# Fitting an antibody to a hydrophobic and acidic site

A surface that mixes hydrophobic side chains with carboxylates poses a chemical problem. Covering the hydrophobic groups releases water and is generally favorable, but covering a carboxylate is costly unless a polar partner replaces the water it loses. The target here, a PhnB-like domain-containing protein, presents such a surface, built mostly from loops rich in methionine, phenylalanine, proline and aspartate.

Target sequence: MVLQAFINFNGNCREAVEFYAKTFGVEKQPMMTFGEMPDPDFPMTEDVKKRILYTALNIDGHNLMFSDTMPGMPFVAGNNMSLTYSTKDKKKIEKLFNALKKDGKVAMELQETFWSGFYGMVTDKFGIQWQLSLDDGKM

The binder is an antibody Fv, made of the variable domains of a heavy chain (HC) and a light chain (LC).

Starting design: VH: QVQLVQSGAEVKKPGASVKVSCKAFGYTFTMYIIHWVRQAPGQGLEWVGWIDPKNGGTNYAQKFQGRVTMTRDTSISTAYMELSRLRSDDTAVYYCARYHFVVMVLNIWGQGTMVTVSS VL: DIQMTQSPSSVSASVGDRVTIACRASESIEGYLNWYQQRPGKAPQLLIYAASNLLSGVPSRFSGSGSGTDFTLTINSLQPEDFATYYCQQINYDSATFGGGTKLEIK

In silico complex, binder last:
Amino acid sequence: MVLQAFINFNGNCREAVEFYAKTFGVEKQPMMTFGEMPDPDFPMTEDVKKRILYTALNIDGHNLMFSDTMPGMPFVAGNNMSLTYSTKDKKKIEKLFNALKKDGKVAMELQETFWSGFYGMVTDKFGIQWQLSLDDGKM
Amino acid sequence: QVQLVQSGAEVKKPGASVKVSCKAFGYTFTMYIIHWVRQAPGQGLEWVGWIDPKNGGTNYAQKFQGRVTMTRDTSISTAYMELSRLRSDDTAVYYCARYHFVVMVLNIWGQGTMVTVSS
Amino acid sequence: DIQMTQSPSSVSASVGDRVTIACRASESIEGYLNWYQQRPGKAPQLLIYAASNLLSGVPSRFSGSGSGTDFTLTINSLQPEDFATYYCQQINYDSATFGGGTKLEIK
């Protein structure tokens, strides 16, 4: 069994997943939508029916899971969680960081630190916080 | 149409067991958790527990641990609640209700099953 | 376990009145609070979910508000069919807890 992350969005999950699939170079998986879950007490507009109930991406053997919230349900984007991507491939770190920072907010440009020779922090355009770290054995 | 239909009223003696059924219609049974809620005469609603029909997983209120068993038969879209070692204060109407995990509600309820425990 | 305290336990009111029912959670439940109506001899029926969202088909005279620990249900211009018992409820993936109920009676 493995610990996995599950990321919630408030209506833009499909766009985000397509962006991550392209960014990480992985195949999209089937997307389950709210329209597949009819309930007479919760009639849905066409926009709501297209919202993502569940999908996932497999990135380097690890699942990252995604969904949208239903309109009207509480949703608060926080700043106390981030995803860390580590690899020994410095060029890949640079490529991923540059893709993730597009229309995002850089918290730390790629630079040397005492724990990694190539490390950066970015919040992407969907509000997801990333740490990208060269796995070079410094720590 | 989406509905839950429960088994009929039961009269039991103290110390016996009762098993109530809840048959689902009009939706994919394994997609939704079923909760059980009881109501003693003239009293409020009391949560008993839930069952996940997909895998048979359960969670019971502390008060009922060791006396309640929830099961299901996916081939006939039916959930069950069995309560053992019955006491007079188990006299209640027992409801099953379908849980909608996206909006976190119990919006589809069975008609209720009266269980009377008397000497 | 989260406890839900509901007040008053009963209310006597007339058709056309405005009625407010309170519900307090023993710890923050954010906005995850539901309201149910139960008519005599019937199963409970969901009215309001996530504190303030009316279920489809529920008359607009019903409204809910609150967050954190303190919540209210308000019925404006009470109608004869509104005389029933009302329950608040918190529910999460682990469990559910109901308030003690408020019986709304005709004066």

Numbering is sequential along each chain and follows no antibody scheme. Binder residues carry HC or LC, and unprefixed residues belong to the target. All structures and effects described here are computed, so each verdict reflects a prediction about the interface and not a laboratory measurement.

At the start, the HC loop CDR-H3 covers target F34, M37, F42, L53, M70 and M73 and offers polar partners to D39 and D41. The LC meets the stretches from D41 to P43 and from G72 to P74. Each design makes one edit to the baseline, meaning the best design so far, and is compared with it.

## CDR-L1, CDR-L2 and the adjoining framework

The first design carries LC L55K, replacing a CDR-L2 leucine that rests against target D41 and F42. The edit is predicted to be beneficial and enters the baseline. The lysine gives up F42 but forms a salt bridge with D41. Nearby, LC L46 takes up contact with F42, and LC S56 settles against D41 with a hydrogen bond between their backbones. A positive charge probably suits the neighboring carboxylate better than a hydrocarbon does.

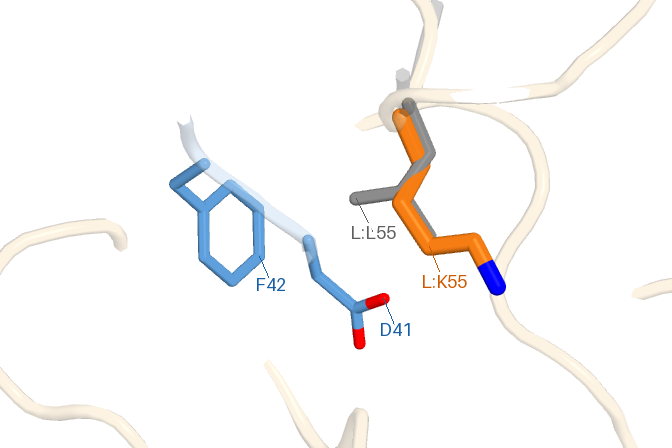
LC L55K is shown with target D41 and F42, with the old side chain in gray, the new one in orange and target residues in blue. Only one of the repeated predictions is pictured each time, with dashes for its possible hydrogen bonds; the description keeps to bonds found in a majority of the models.

In CDR-L1, LC Y32K replaces a tyrosine that lies against target M73 and P74. This design underperforms in silico and is set aside. The lysine finds no stable contact with the target. Methionine and proline offer it no countercharge, and the likely cost is the loss of the broad ring that covers them.

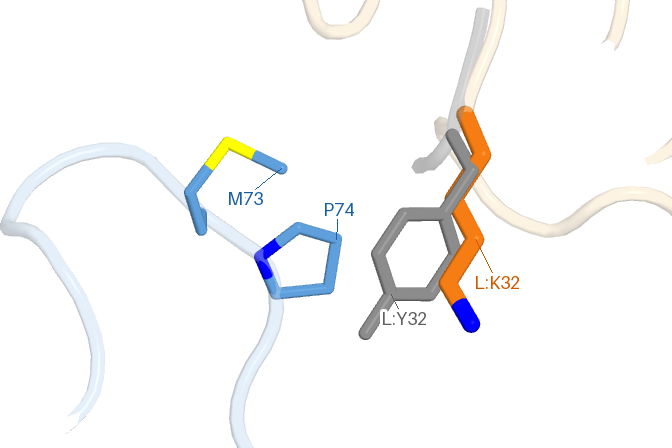
LC Y32K is shown with target M73 and P74.

LC S56Y enlarges the CDR-L2 serine that touches target D41 and P43 and hydrogen-bonds to the D41 backbone. The edit is predicted to be neutral, so the baseline keeps serine. Tyrosine makes the same contacts. Because the hydrogen bond joins main-chain atoms, it plausibly depends little on which of these side chains is present.

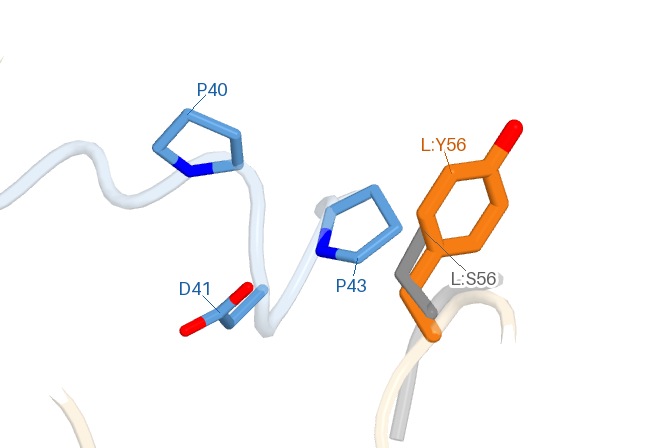
LC S56Y appears beside target P40, D41 and P43.

LC Y49R alters a framework tyrosine that contacts both target F42 and M73. By the model, this design is far less likely to bind, and it is dropped. The complex cannot be placed with confidence, so the arginine's contacts are unknown. A reasonable inference is that the ring joins two hydrophobic parts of the site in a way that a flexible, charged side chain cannot.

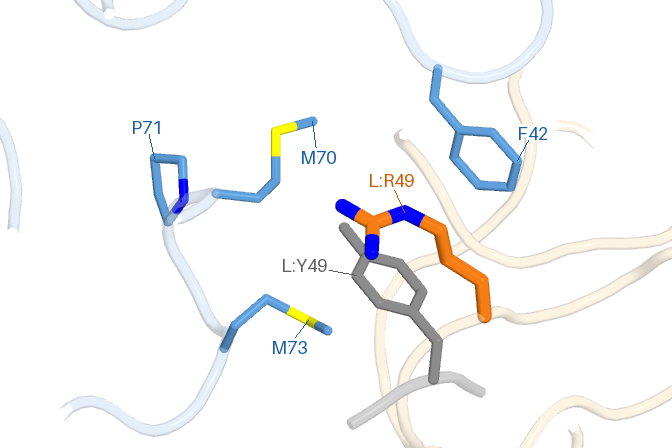
LC Y49R is shown with target F42, M70, P71 and M73.

## The hydrophobic contacts of CDR-H3 and CDR-L2

HC F101H exchanges a CDR-H3 phenylalanine, in contact with target M37 and L53, for a smaller and more polar ring. The design comes out about level in the prediction, and the baseline stands. Histidine keeps M37 but no longer reaches L53, which suggests that the L53 contact from this position contributes little.

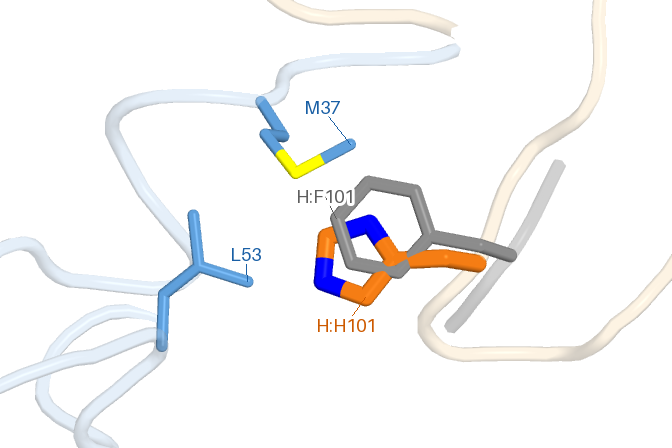
HC F101H is shown with target M37 and L53.

In CDR-L2, LC A50L lengthens an alanine that sits against target M73. The edit is predicted to be strongly deleterious and is not kept. No reliable arrangement of the complex emerges, so contacts cannot explain the result. One possibility is that the methyl group already fills the available space, leaving no room for leucine.

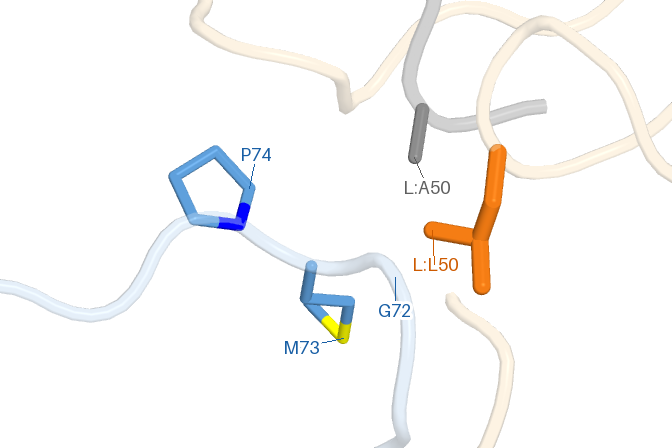
LC A50L appears beside target G72, M73 and P74.

HC V102L adds a carbon to the CDR-H3 valine that touches target F34, M37 and M70. This design comes out ahead in the prediction and becomes the baseline, with LC L55K still in place. Leucine retains F34 and M37 and trades M70 for L53. Its longer reach probably fills this hydrophobic patch more fully without introducing a polar group.

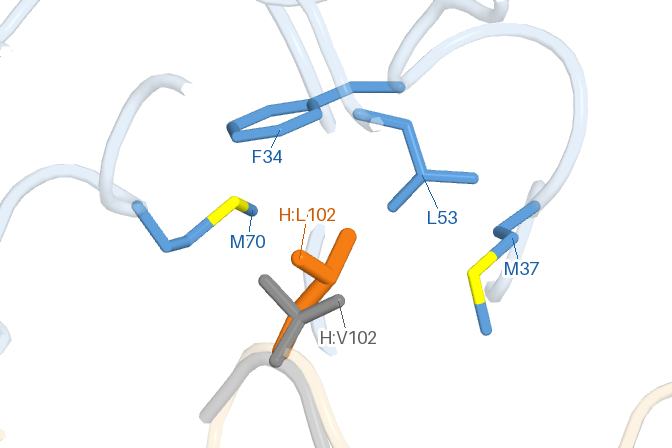
HC V102L is shown with target F34, M37, L53 and M70.

## CDR-H3 beside target M37 and D39

HC H100N replaces a histidine that leans on target D39 and F42. By the model, the design is about as likely to bind as the baseline, and histidine stays. Asparagine leaves F42 and hydrogen-bonds to D39, while HC V2 meets P40 and HC Y32 bonds to the P38 backbone. However, HC L102 loses L53, and LC S56 loses its hold on D41. The gains and losses appear to cancel.

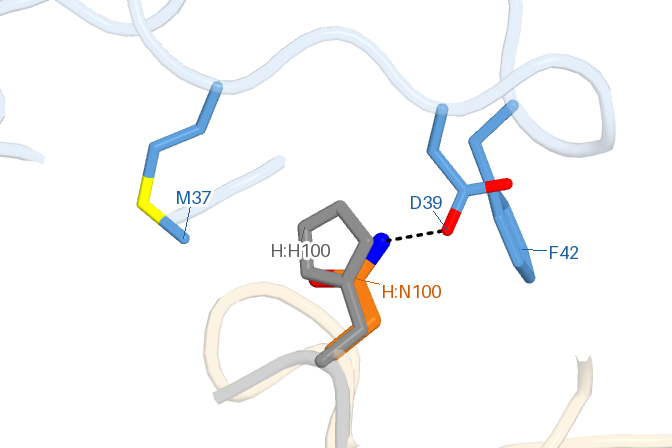
HC H100N is shown with target M37, D39 and F42.

HC F101P puts proline in place of the phenylalanine that contacts target M37 and L53. The design outperforms the baseline in silico, and the edit is carried forward with LC L55K and HC V102L. Proline touches only M37, but the adjacent HC L102 now reaches M70 as well. Histidine at this position also touches only M37 and brings no gain, although it is tested beside valine. Proline may therefore act by restricting the backbone to a shape that seats the neighboring leucine well.

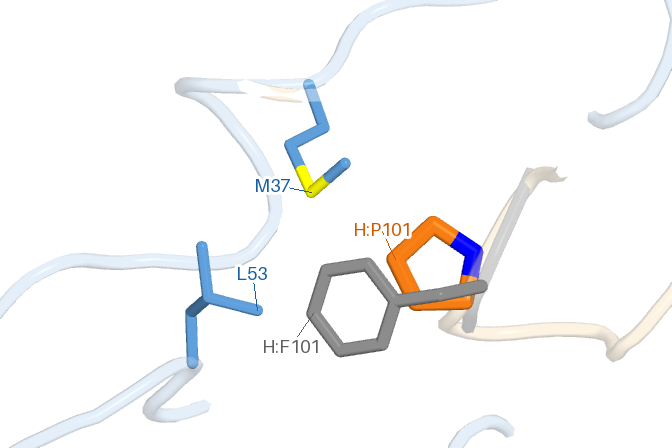
HC F101P appears beside target M37 and L53.

The next design applies HC H100N to the proline-containing loop, where histidine still contacts target D39 and F42. The edit is again predicted to be neutral and is not adopted. Asparagine hydrogen-bonds to D39, HC V2 meets P40, and HC Y32 bonds to the backbones of M37 and P38. Meanwhile, HC L102 parts from M37 and L53, and LC S56 loses its backbone bond to D41. In both settings, new polar contacts seem to be paid for elsewhere.

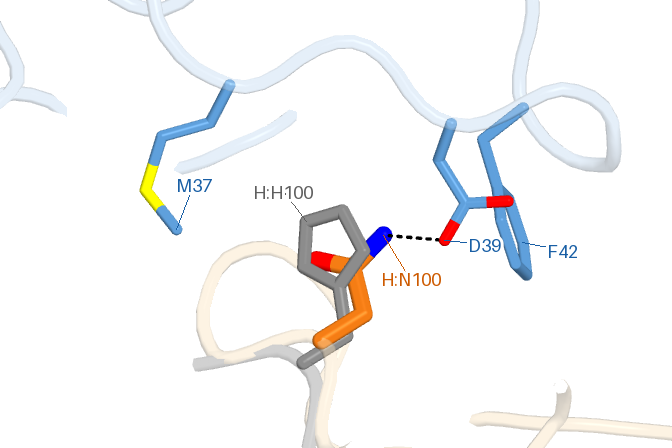
HC H100N is drawn with target M37, D39 and F42.

## The LC beside target M73 and P74

LC G31A adds a methyl group to a CDR-L1 glycine that only grazes target P74. The prediction puts this design neither ahead nor behind, leaving the baseline unchanged. Alanine makes equally marginal contact with P74, so the methyl group probably buries too little surface to matter.

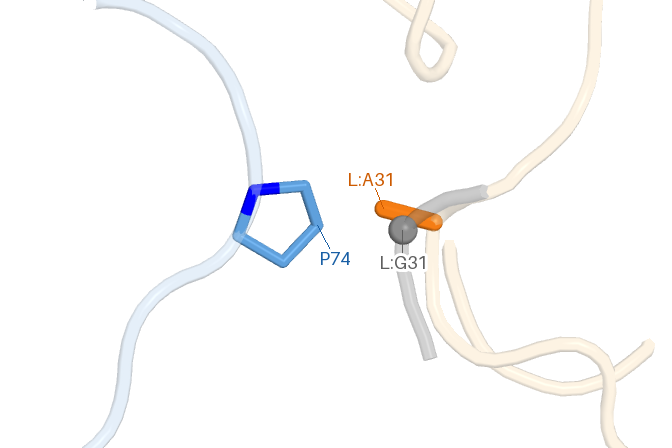
LC G31A is shown with target P74.

LC A50V places a branched side chain where the CDR-L2 alanine meets target M73. The design comes out behind in the prediction, and alanine is retained. Valine keeps M73 and also reaches P74, so added contact alone does not ensure a better fit. Together with the larger penalty for leucine, this suggests a tight space in which extra bulk hinders the approach of the loops.

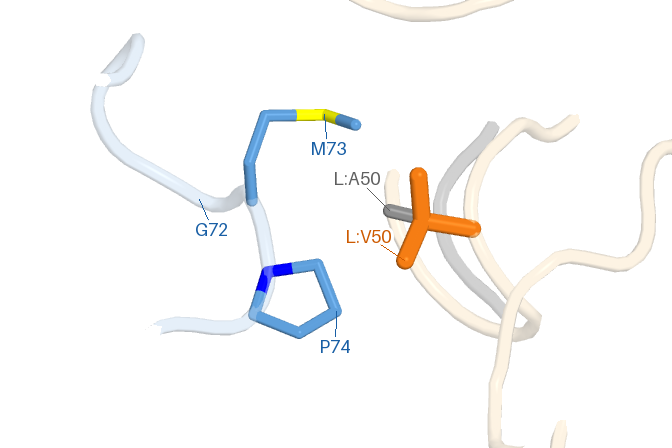
LC A50V appears beside target G72, M73 and P74.

## CDR-H3 and the target's aspartates

HC H100K substitutes lysine for the histidine lying against target D39 and F42. The design underperforms badly in silico and is discarded. Lysine keeps both contacts and forms a salt bridge with D39, but HC R98 loses its own bridge to that aspartate, and HC M31 and HC Y32 separate from M37. The new charge apparently competes for a carboxylate that already has a partner, disturbing the nearby packing as it does so.

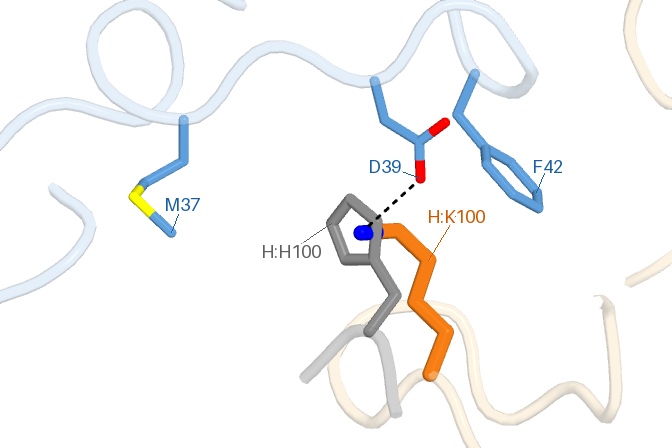
HC H100K is shown with target M37, D39 and F42.

HC N107R replaces an asparagine that hydrogen-bonds to target D39 and D41 while touching F42. The model makes this design much less likely to bind, so asparagine remains. Arginine forms a salt bridge with D41 and stays against F42, but the link to D39 disappears and HC L102 loses L53. A compact amide serving both aspartates seems to fit better than a long cation serving only one.

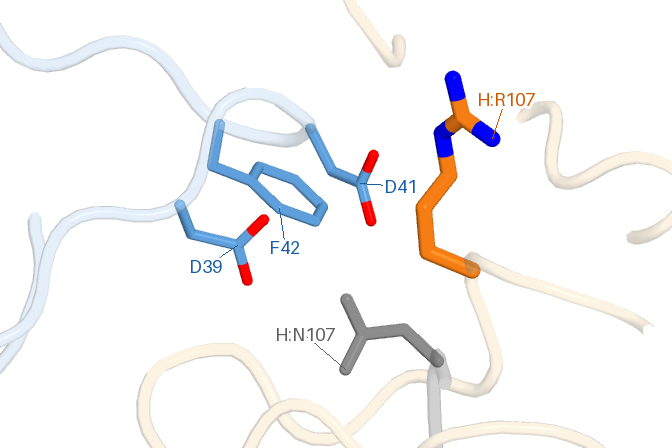
HC N107R is shown with target D39, D41 and F42.

## CDR-H3 at target M73, and CDR-L3

HC M104W introduces a large aromatic group in place of a methionine that touches target M73. The edit is predicted to be neutral and is not carried forward. Tryptophan contacts the same residue and gains no other partner, suggesting that there is room here but little more surface to cover.

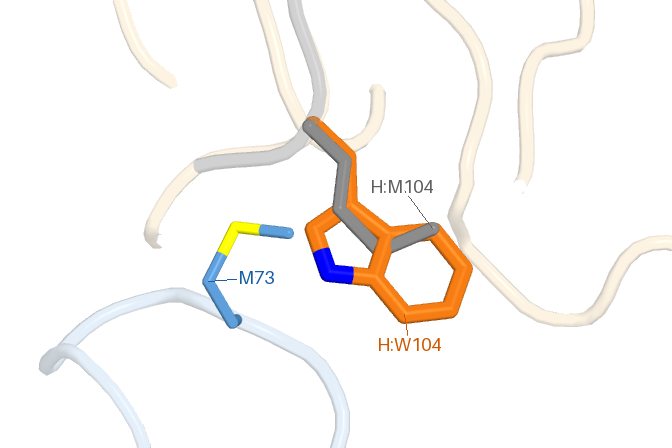
HC M104W appears beside target M73.

LC D94S removes a negative charge from a CDR-L3 position with no persistent target contact. In silico the design performs much like the baseline, which keeps aspartate. Serine does not engage the target either. The position is probably too far from the site's carboxylates for its charge to matter much.

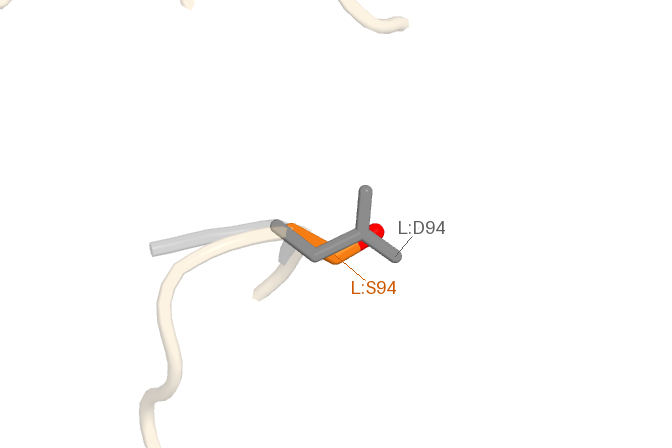
LC D94S is shown with no target residue near enough to draw.

## The interface as a whole

The best design overall combines HC F101P/V102L with LC L55K. It comes out far ahead of the starting design in the prediction, although confidence in its modelled interface is only moderate.

Final design: VH: QVQLVQSGAEVKKPGASVKVSCKAFGYTFTMYIIHWVRQAPGQGLEWVGWIDPKNGGTNYAQKFQGRVTMTRDTSISTAYMELSRLRSDDTAVYYCARYHPLVMVLNIWGQGTMVTVSS VL: DIQMTQSPSSVSASVGDRVTIACRASESIEGYLNWYQQRPGKAPQLLIYAASNLKSGVPSRFSGSGSGTDFTLTINSLQPEDFATYYCQQINYDSATFGGGTKLEIK

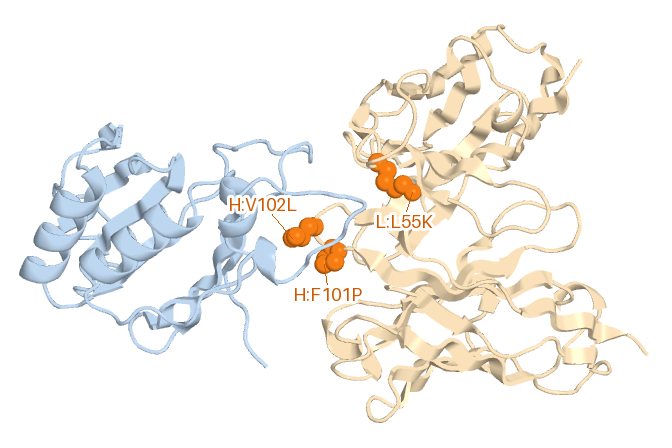
The whole final complex is shown with the target in pale blue, the binder in pale orange and the side chains of HC F101P/V102L and LC L55K as orange spheres.

The predictions favor a closely fitted hydrophobic cover for this target. Leucine at HC 102 spans target F34, M37, L53 and M70, probably helped by proline at HC 101. HC V103 and HC V105, which are not varied, extend the cover over F42. On the LC, the model prefers tyrosines at positions 32 and 49 and a small alanine at 50, all gathered around target M73.

At the acidic edge, the predictions favor keeping HC R98 paired with D39, histidine or asparagine at HC 100, and a short hydrogen-bonding amide at HC 107. Lysine is preferred to leucine at LC 55 beside D41, although the final model shows that contact without the salt bridge. The edits tried at LC 31, LC 56, LC 94 and HC 104 make little predicted difference.

The changes to avoid, by the model, are added bulk at LC 50, positive charges in place of LC Y32 or LC Y49, and long cations at HC 100 or HC 107, where a new salt bridge comes at the expense of an existing polar network.